# Editing a nanobody against bacterial dihydroorotate dehydrogenase

Target, bacterial dihydroorotate dehydrogenase: MPVFLILSACPDADTAQRLARTLVEERLAACVSLLPGAVSTYRWQGQVEQATEVQLLAKTSADRRDALMARLAELHPYELPEILAVETAAGLPAYRDWVVAETRADARAPE

Starting nanobody, numbered sequentially: QVQLQESGGGLVQPGGSLRLSCAASGFTLSKLSMSWVRQAPGEGREWVSAISRGLASTYYADSVKGRFTIARDNVKNTLYLLMDSLKSDDTAVYYCARAMMILASKFIADIWGQGTQVTVSS

Modelled complex:
Amino acid sequence: MPVFLILSACPDADTAQRLARTLVEERLAACVSLLPGAVSTYRWQGQVEQATEVQLLAKTSADRRDALMARLAELHPYELPEILAVETAAGLPAYRDWVVAETRADARAPE
Amino acid sequence: QVQLQESGGGLVQPGGSLRLSCAASGFTLSKLSMSWVRQAPGEGREWVSAISRGLASTYYADSVKGRFTIARDNVKNTLYLLMDSLKSDDTAVYYCARAMMILASKFIADIWGQGTQVTVSS
């Protein structure tokens, strides 16, 4: 089963850490890496703007990809969050197996 | 229809505490980002605190950090601002507002309450 990377930009470390914890606890991601110090440059309402953000990088299985993206959209503080999926072309077989094993559906639905 | 109603303001001595309430009707507070904004006499509006949709991340202006606490009660559909160690500089009309964090860290407020007066004097 292919492993996917899910990218999302977060406004600060506390938000990113809480999202990461929730995604792992609910077995939507096997691991979530947080990369601070991202500088996002974008055009908004005709002006080029910048923000400092934390890049969230989740590792998940193909069959959990869509559920992870939907949950992240529900929990994300932005109304239009960056949520992008990238399929990995290859990976260490034992690591891929671990990602699949840790992302089996969680009977604990969001409360 | 959508409404916000602030309460809990009043006169308090320096070092005192107050709890402001904002009752929301016509929408669910937990589905939206919410904020407190204040305006002192003769001053512009000063953003005070916010709580985000979703995981309820909290944000504070430096002038109130460590003294004020924003909280949300989802059962009562009510936003709170717990104010401790009040100073004369905190005297203002306090408004709650529905805020939106569209993308990146930029808040846009669109629905405002009528405000509640907080006066800090000896």

All structures and outcomes here were computed, and none was confirmed by experiment.

## CDR3 and the target's strands

Step 1, p.Leu103Arg/p.Asp110Ser, was predicted to bind more tightly than the starting design and became the baseline. The binder's Leu103 had rested against target Tyr42 and Trp44. Arginine kept Tyr42, reached target Tyr78, hydrogen-bonded to Ser40 and formed a salt bridge with Glu53. A long, positively tipped side chain plausibly suited this aromatic and acidic patch. Binder position 110 had no stable target contact before or after, but its contribution was not separated.

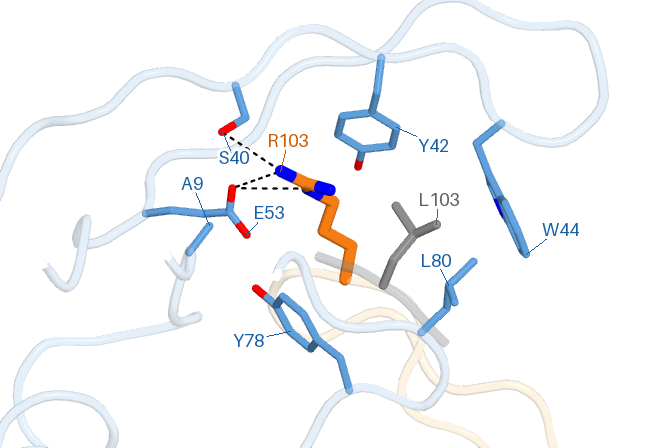
The p.Leu103Arg edit, with the old side chain gray, the new one orange, and target residues including Ser40, Tyr42, Glu53 and Tyr78 blue. Dashes in these pictures mark polar contacts in a single prediction; only those that persist from model to model count as bonds in the text.

## CDR2 and its neighbors

In step 2, p.Ser33Phe/p.Leu55Ile/p.Ser57Asp was computed to be strongly unfavorable and was dropped. The binder's Leu55 had nestled against target Arg18, Leu19 and Leu75, its Ser57 had hydrogen-bonded to target Thr15, and its Ser33 had grazed target Pro77. The variant could not be placed reliably, so the effects of added bulk, branching and charge remained unresolved.

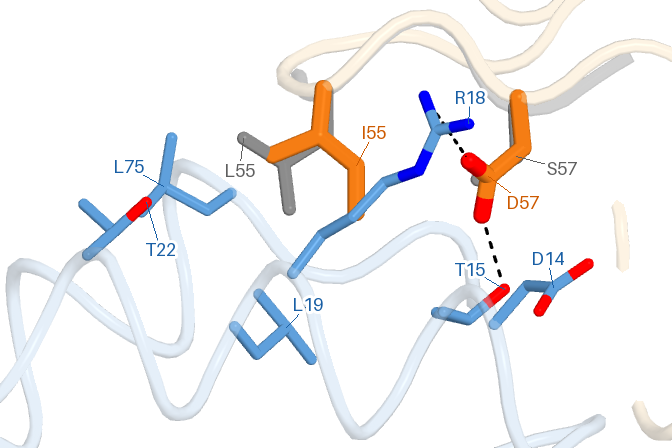
The p.Leu55Ile/p.Ser57Asp edits, with target Thr15, Arg18, Leu19 and Leu75.

Step 3, p.Ser33Leu/p.Ser52His/p.Tyr59Asp, was predicted to bind more weakly, leaving the baseline unchanged. Binder Ser52 had touched target Pro77, and binder Tyr59 had hydrogen-bonded to target Asp12. None of the new residues held a lasting contact. Histidine may have been too large, or the aspartate repelled by Asp12.

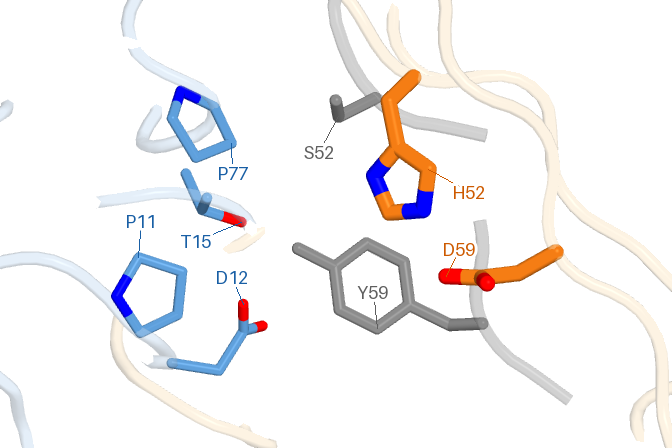
The p.Ser52His/p.Tyr59Asp edits, with target Pro11, Asp12, Thr15 and Pro77.

The pair in step 4, p.Gly54Phe/p.Ile102Leu, was computed to be unfavorable and was discarded. Phenylalanine lay against target Glu74 and Leu75, which glycine had only brushed, while leucine kept isoleucine's contact with target Trp44. These contacts did not explain the loss.

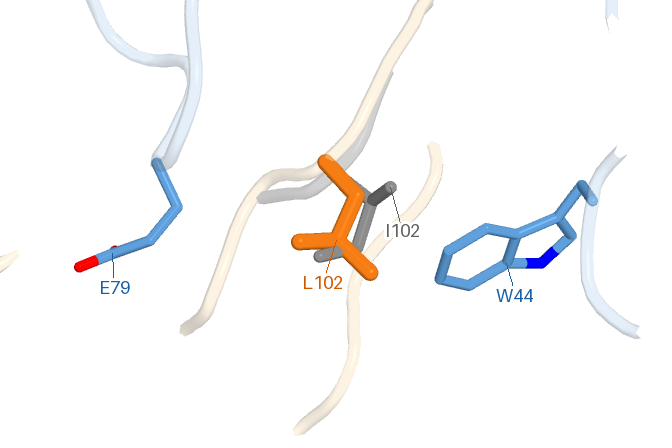
The p.Ile102Leu edit, with target Trp44 and Glu79.

## Around the target's Pro77 to Glu79 loop

With p.Met101Leu alone, step 5 was predicted to bind more weakly and was not kept. Methionine had touched target Pro11, Pro77 and Tyr78, with a main-chain hydrogen bond to the backbone of Glu79. Leucine retained only Pro77 and Tyr78, perhaps because a shorter, branched side chain fitted these surroundings less well.

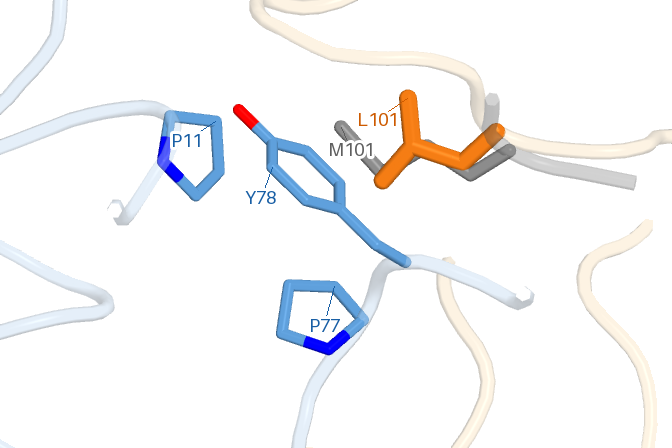
The p.Met101Leu edit, with target Pro11, Pro77 and Tyr78.

Step 6, p.Ser52Ala/p.Met101Leu/p.Ala104Pro, was computed to be favorable, and all three edits entered the baseline. Alanine kept serine's contact with target Pro77. Leucine lost methionine's packing but this time preserved the backbone bond to target Glu79. Binder position 104 traded a backbone hydrogen bond to target Tyr78 for contact with Pro11, and binder Arg53 gained a salt bridge to Glu79. Since leucine alone had been unfavorable, its companions probably offset or changed its effect, possibly through proline stiffening CDR3.

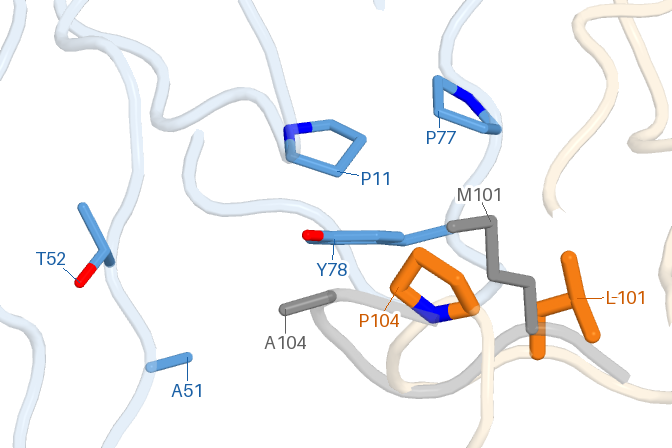
The p.Met101Leu/p.Ala104Pro edits, with target Pro11, Pro77 and Tyr78.

Far weaker binding was predicted for step 7, p.Arg53Tyr/p.Ala56Gln, so the baseline stood. Binder Arg53 had hydrogen-bonded to the backbone of target Ala73, His76 and Tyr78, lain against Pro77 and paired with Glu79. Binder Ala56 had only skimmed target Arg18. No dependable pose emerged, but tyrosine lacks arginine's charge and array of hydrogen-bond donors, a likely cause.

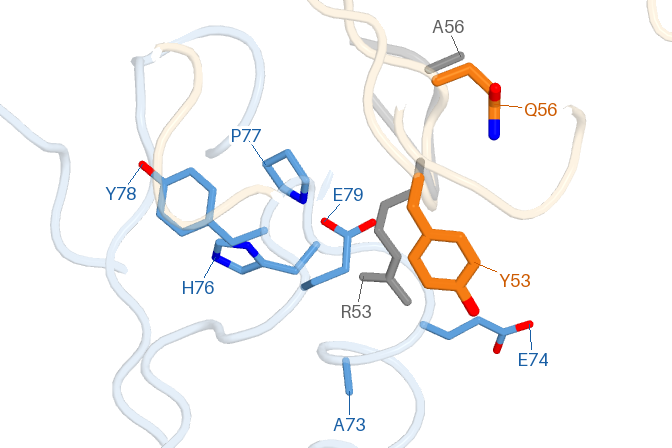
The p.Arg53Tyr/p.Ala56Gln edits, with target Ala73, His76, Tyr78 and Glu79.

Step 8, p.Tyr59Asn/p.Lys106Tyr, was computed to be highly unfavorable and was set aside. Binder Tyr59 had covered target Pro11 and Pro77 and hydrogen-bonded to Thr15. Binder Lys106 had lain along target Trp44 and formed a salt bridge with Glu49. Neither replacement engaged the target steadily, and either loss could have mattered.

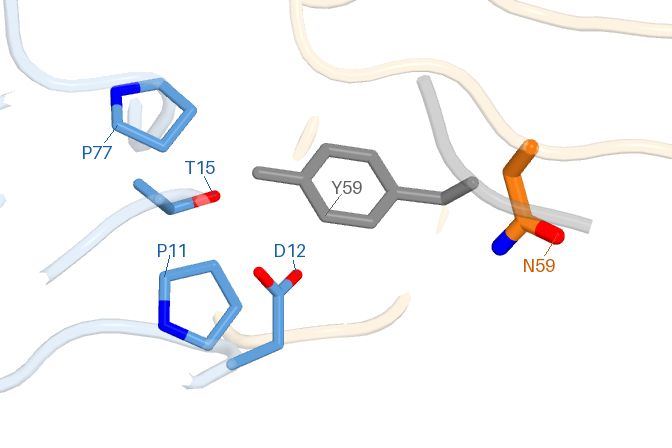
The p.Tyr59Asn edit, with target Pro11, Thr15 and Pro77.

In step 9, p.Arg53Met/p.Pro104Tyr was predicted to bind much more weakly and was rejected. Methionine merely touched target Glu79, without arginine's hydrogen bonds or salt bridge. Tyrosine kept proline's contact with target Pro11 and added a backbone hydrogen bond to Tyr78, which made the missing arginine the likelier explanation.

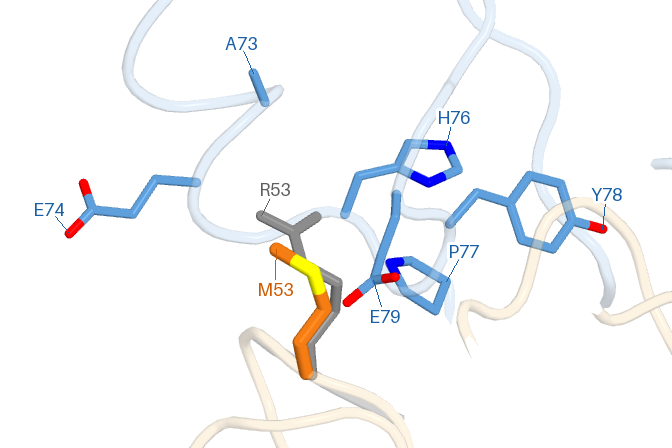
The p.Arg53Met edit, with target Ala73, His76, Tyr78 and Glu79.

## CDR3 near target Trp44 and Glu79

The single edit of step 10, p.Phe107Leu, was computed to be unfavorable and was not retained. Phenylalanine had only grazed target Trp44, and leucine made no stable contact. Elsewhere, binder Arg53 lost its salt bridge and binder Tyr59 left target Pro77, suggesting that the ring had helped position other residues.

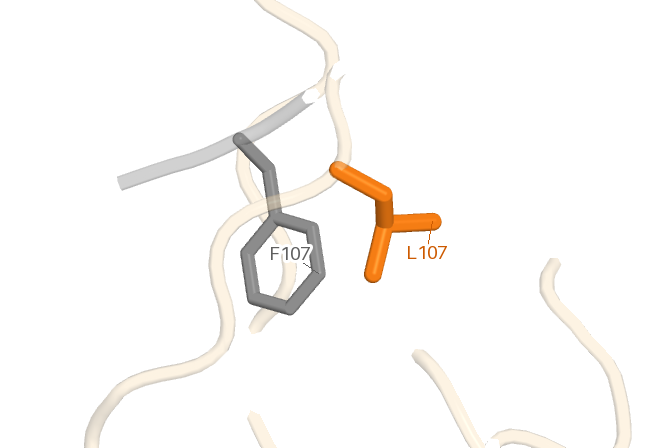
The p.Phe107Leu edit, with no target residue near enough to draw.

Step 11, p.Met100Arg, was predicted to bind more tightly and became the baseline. Both side chains lay against target Glu79, while binder Ile108 lost its contact with target Trp44. A positive charge beside the glutamate may have helped, although no salt bridge appeared for the new arginine.

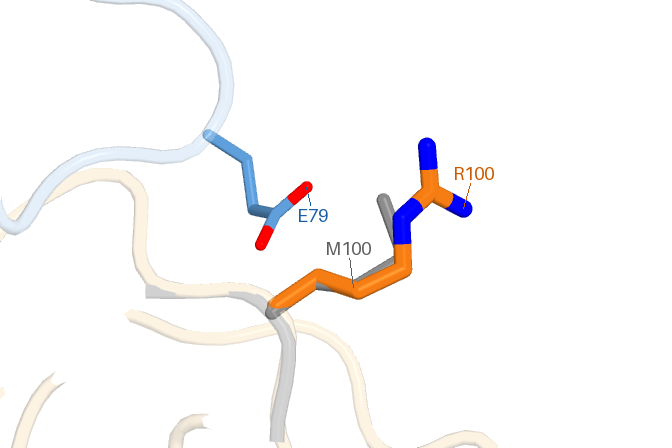
The p.Met100Arg edit, with target Glu79.

Step 12, p.Ala56Gly/p.Ile102Phe/p.Ala109Phe, left predicted binding about the same and was not adopted. Binder Phe102 kept isoleucine's contact with target Trp44 and added Glu79 and Leu80, while binder positions 56 and 109 still made little or no contact. Binder Tyr59 gained a hydrogen bond to target Asp12 but left Pro11 and Pro77, so gains and losses may have cancelled.

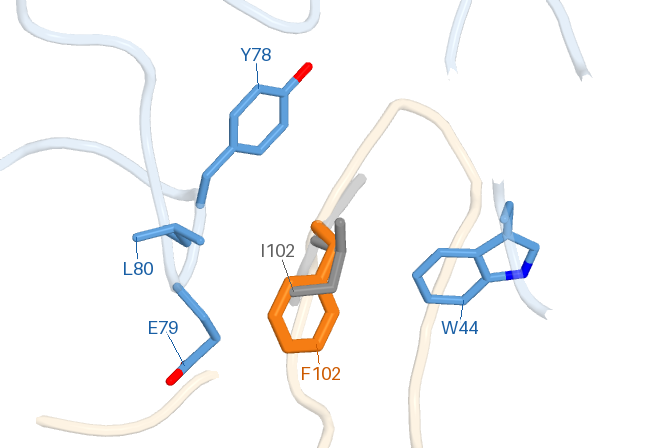
The p.Ile102Phe edit, with target Trp44, Glu79 and Leu80.

## Across CDR2 and CDR3

In step 13, p.Ser57Tyr/p.Tyr59Leu/p.Lys106Met was computed to be strongly unfavorable and was dropped. Binder position 57 exchanged a hydrogen bond to target Arg18 for packing against Pro11, Asp12 and Pro77. Binder positions 59 and 106 lost their contacts, including the salt bridge to target Glu49. The new tyrosine apparently could not compensate.

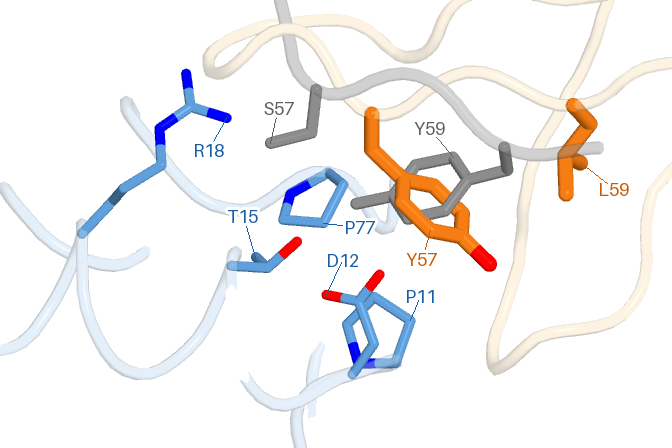
The p.Ser57Tyr/p.Tyr59Leu edits, with target Pro11, Asp12, Arg18 and Pro77.

Tested alone in step 14, p.Ile102Phe was predicted to bind more weakly, so isoleucine stayed. The ring touched target Glu79 as well as Trp44, but binder Tyr59 lost its packing and binder Arg103 its salt bridge to target Glu53. The larger side chain may have shifted how the nanobody sat.

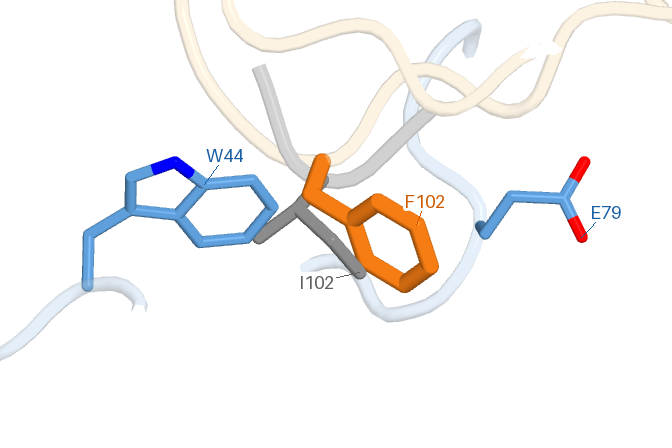
The p.Ile102Phe edit, with target Trp44 and Glu79.

Step 15, p.Thr28Ser/p.Ala56Gly/p.Ile102Phe, was computed to be unfavorable, and the baseline held. Binder positions 28 and 56 still made little or no contact. The phenylalanine again met target Trp44 and Glu79, and binder Tyr59 again left the target's prolines. This hinted that p.Ala109Phe had offset a cost in step 12, though no direct contact showed how.

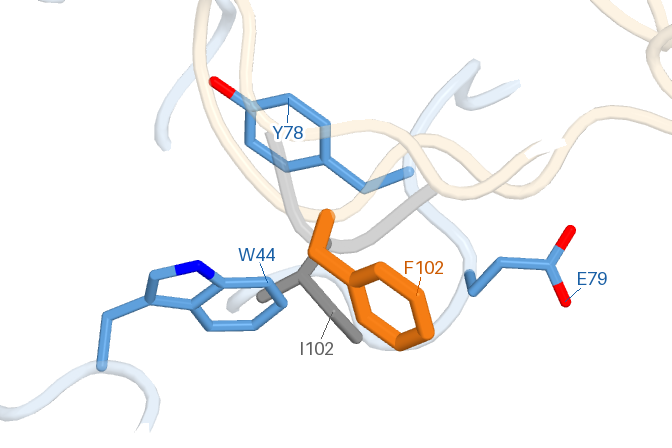
The p.Ile102Phe edit, with target Trp44, Tyr78 and Glu79.

For p.Arg53Phe, step 16, the prediction was much weaker binding, and arginine was retained. The variant had no trustworthy pose. Phenylalanine's side chain can neither donate hydrogen bonds to the target's backbone nor pair with its Glu79, and this lone edit isolated the importance of binder Arg53 suggested by steps 7 and 9.

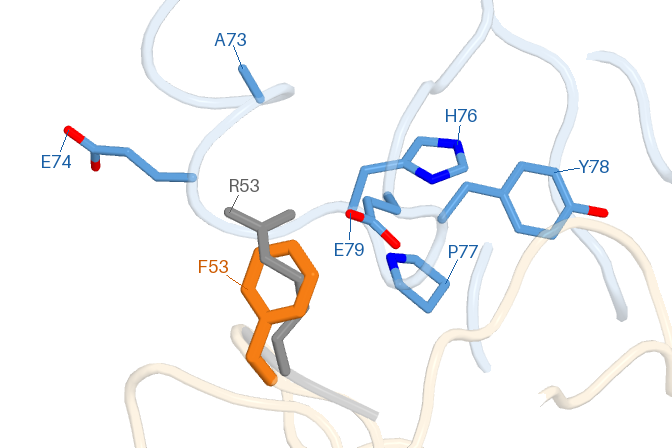
The p.Arg53Phe edit, with target Ala73, His76, Tyr78 and Glu79.

Step 17, p.Ser33Leu/p.Tyr59Ala, was computed to be very unfavorable and was discarded. The complex could not be modelled with confidence. Alanine removed the ring that had met target Pro11 and Pro77 and the hydroxyl available to Thr15, though leucine might also have crowded Pro77, which serine had just brushed.

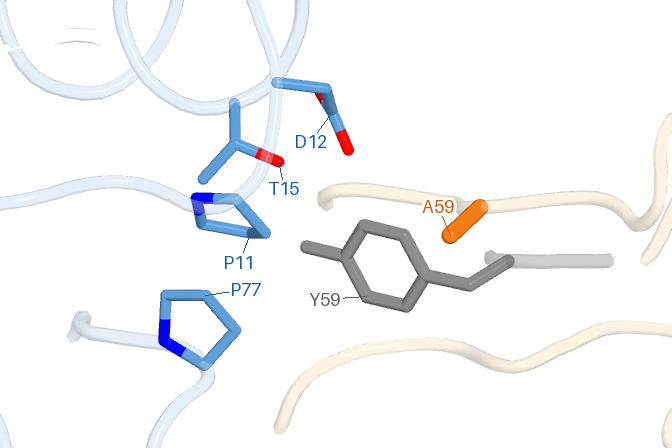
The p.Tyr59Ala edit, with target Pro11, Thr15 and Pro77.

## The whole interface

The best design was the baseline from step 11, carrying p.Ser52Ala/p.Met100Arg/p.Met101Leu/p.Leu103Arg/p.Ala104Pro/p.Asp110Ser. It was predicted to bind far more tightly than the start, with moderate confidence in its interface.

Final nanobody: QVQLQESGGGLVQPGGSLRLSCAASGFTLSKLSMSWVRQAPGEGREWVSAIARGLASTYYADSVKGRFTIARDNVKNTLYLLMDSLKSDDTAVYYCARARLIRPSKFIASIWGQGTQVTVSS

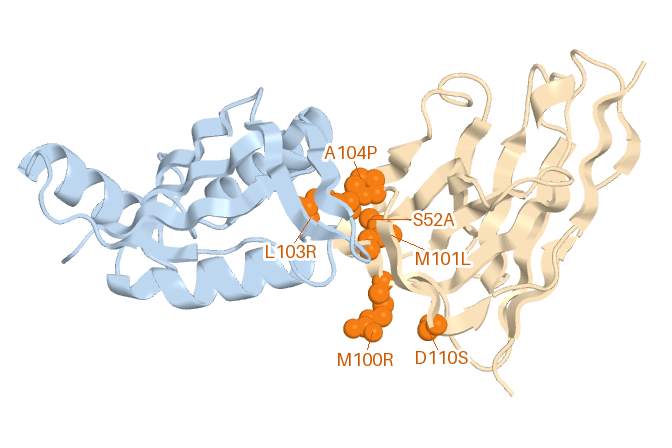
The final complex, with the target pale blue, the binder pale orange, and side chains that differ from the start as orange spheres.

The predictions favored a binder anchored on the target's His76 to Glu79 loop by Arg53, with Tyr59 spanning target Pro11 and Pro77 and Leu55 against the target's helices. They also favored long, positive side chains facing target glutamates: binder Arg100 by Glu79, Arg103 by Glu53 and Lys106 by Glu49. Of those three, only Arg100 was tested alone. At binder position 102, isoleucine fared better against target Trp44 than phenylalanine, and binder Phe107 mattered despite scant contact. The binder's small Ala52, Leu101 and rigid Pro104 were supported only as a set.

The predictions argued against replacing binder Arg53 with aromatic or nonpolar residues. Every combination that removed binder Tyr59 or Lys106, or enlarged Ser33, was also unfavorable, although none of those edits was isolated. Extra packing from new aromatic rings brought no predicted gain, and often came with the loss of established contacts elsewhere.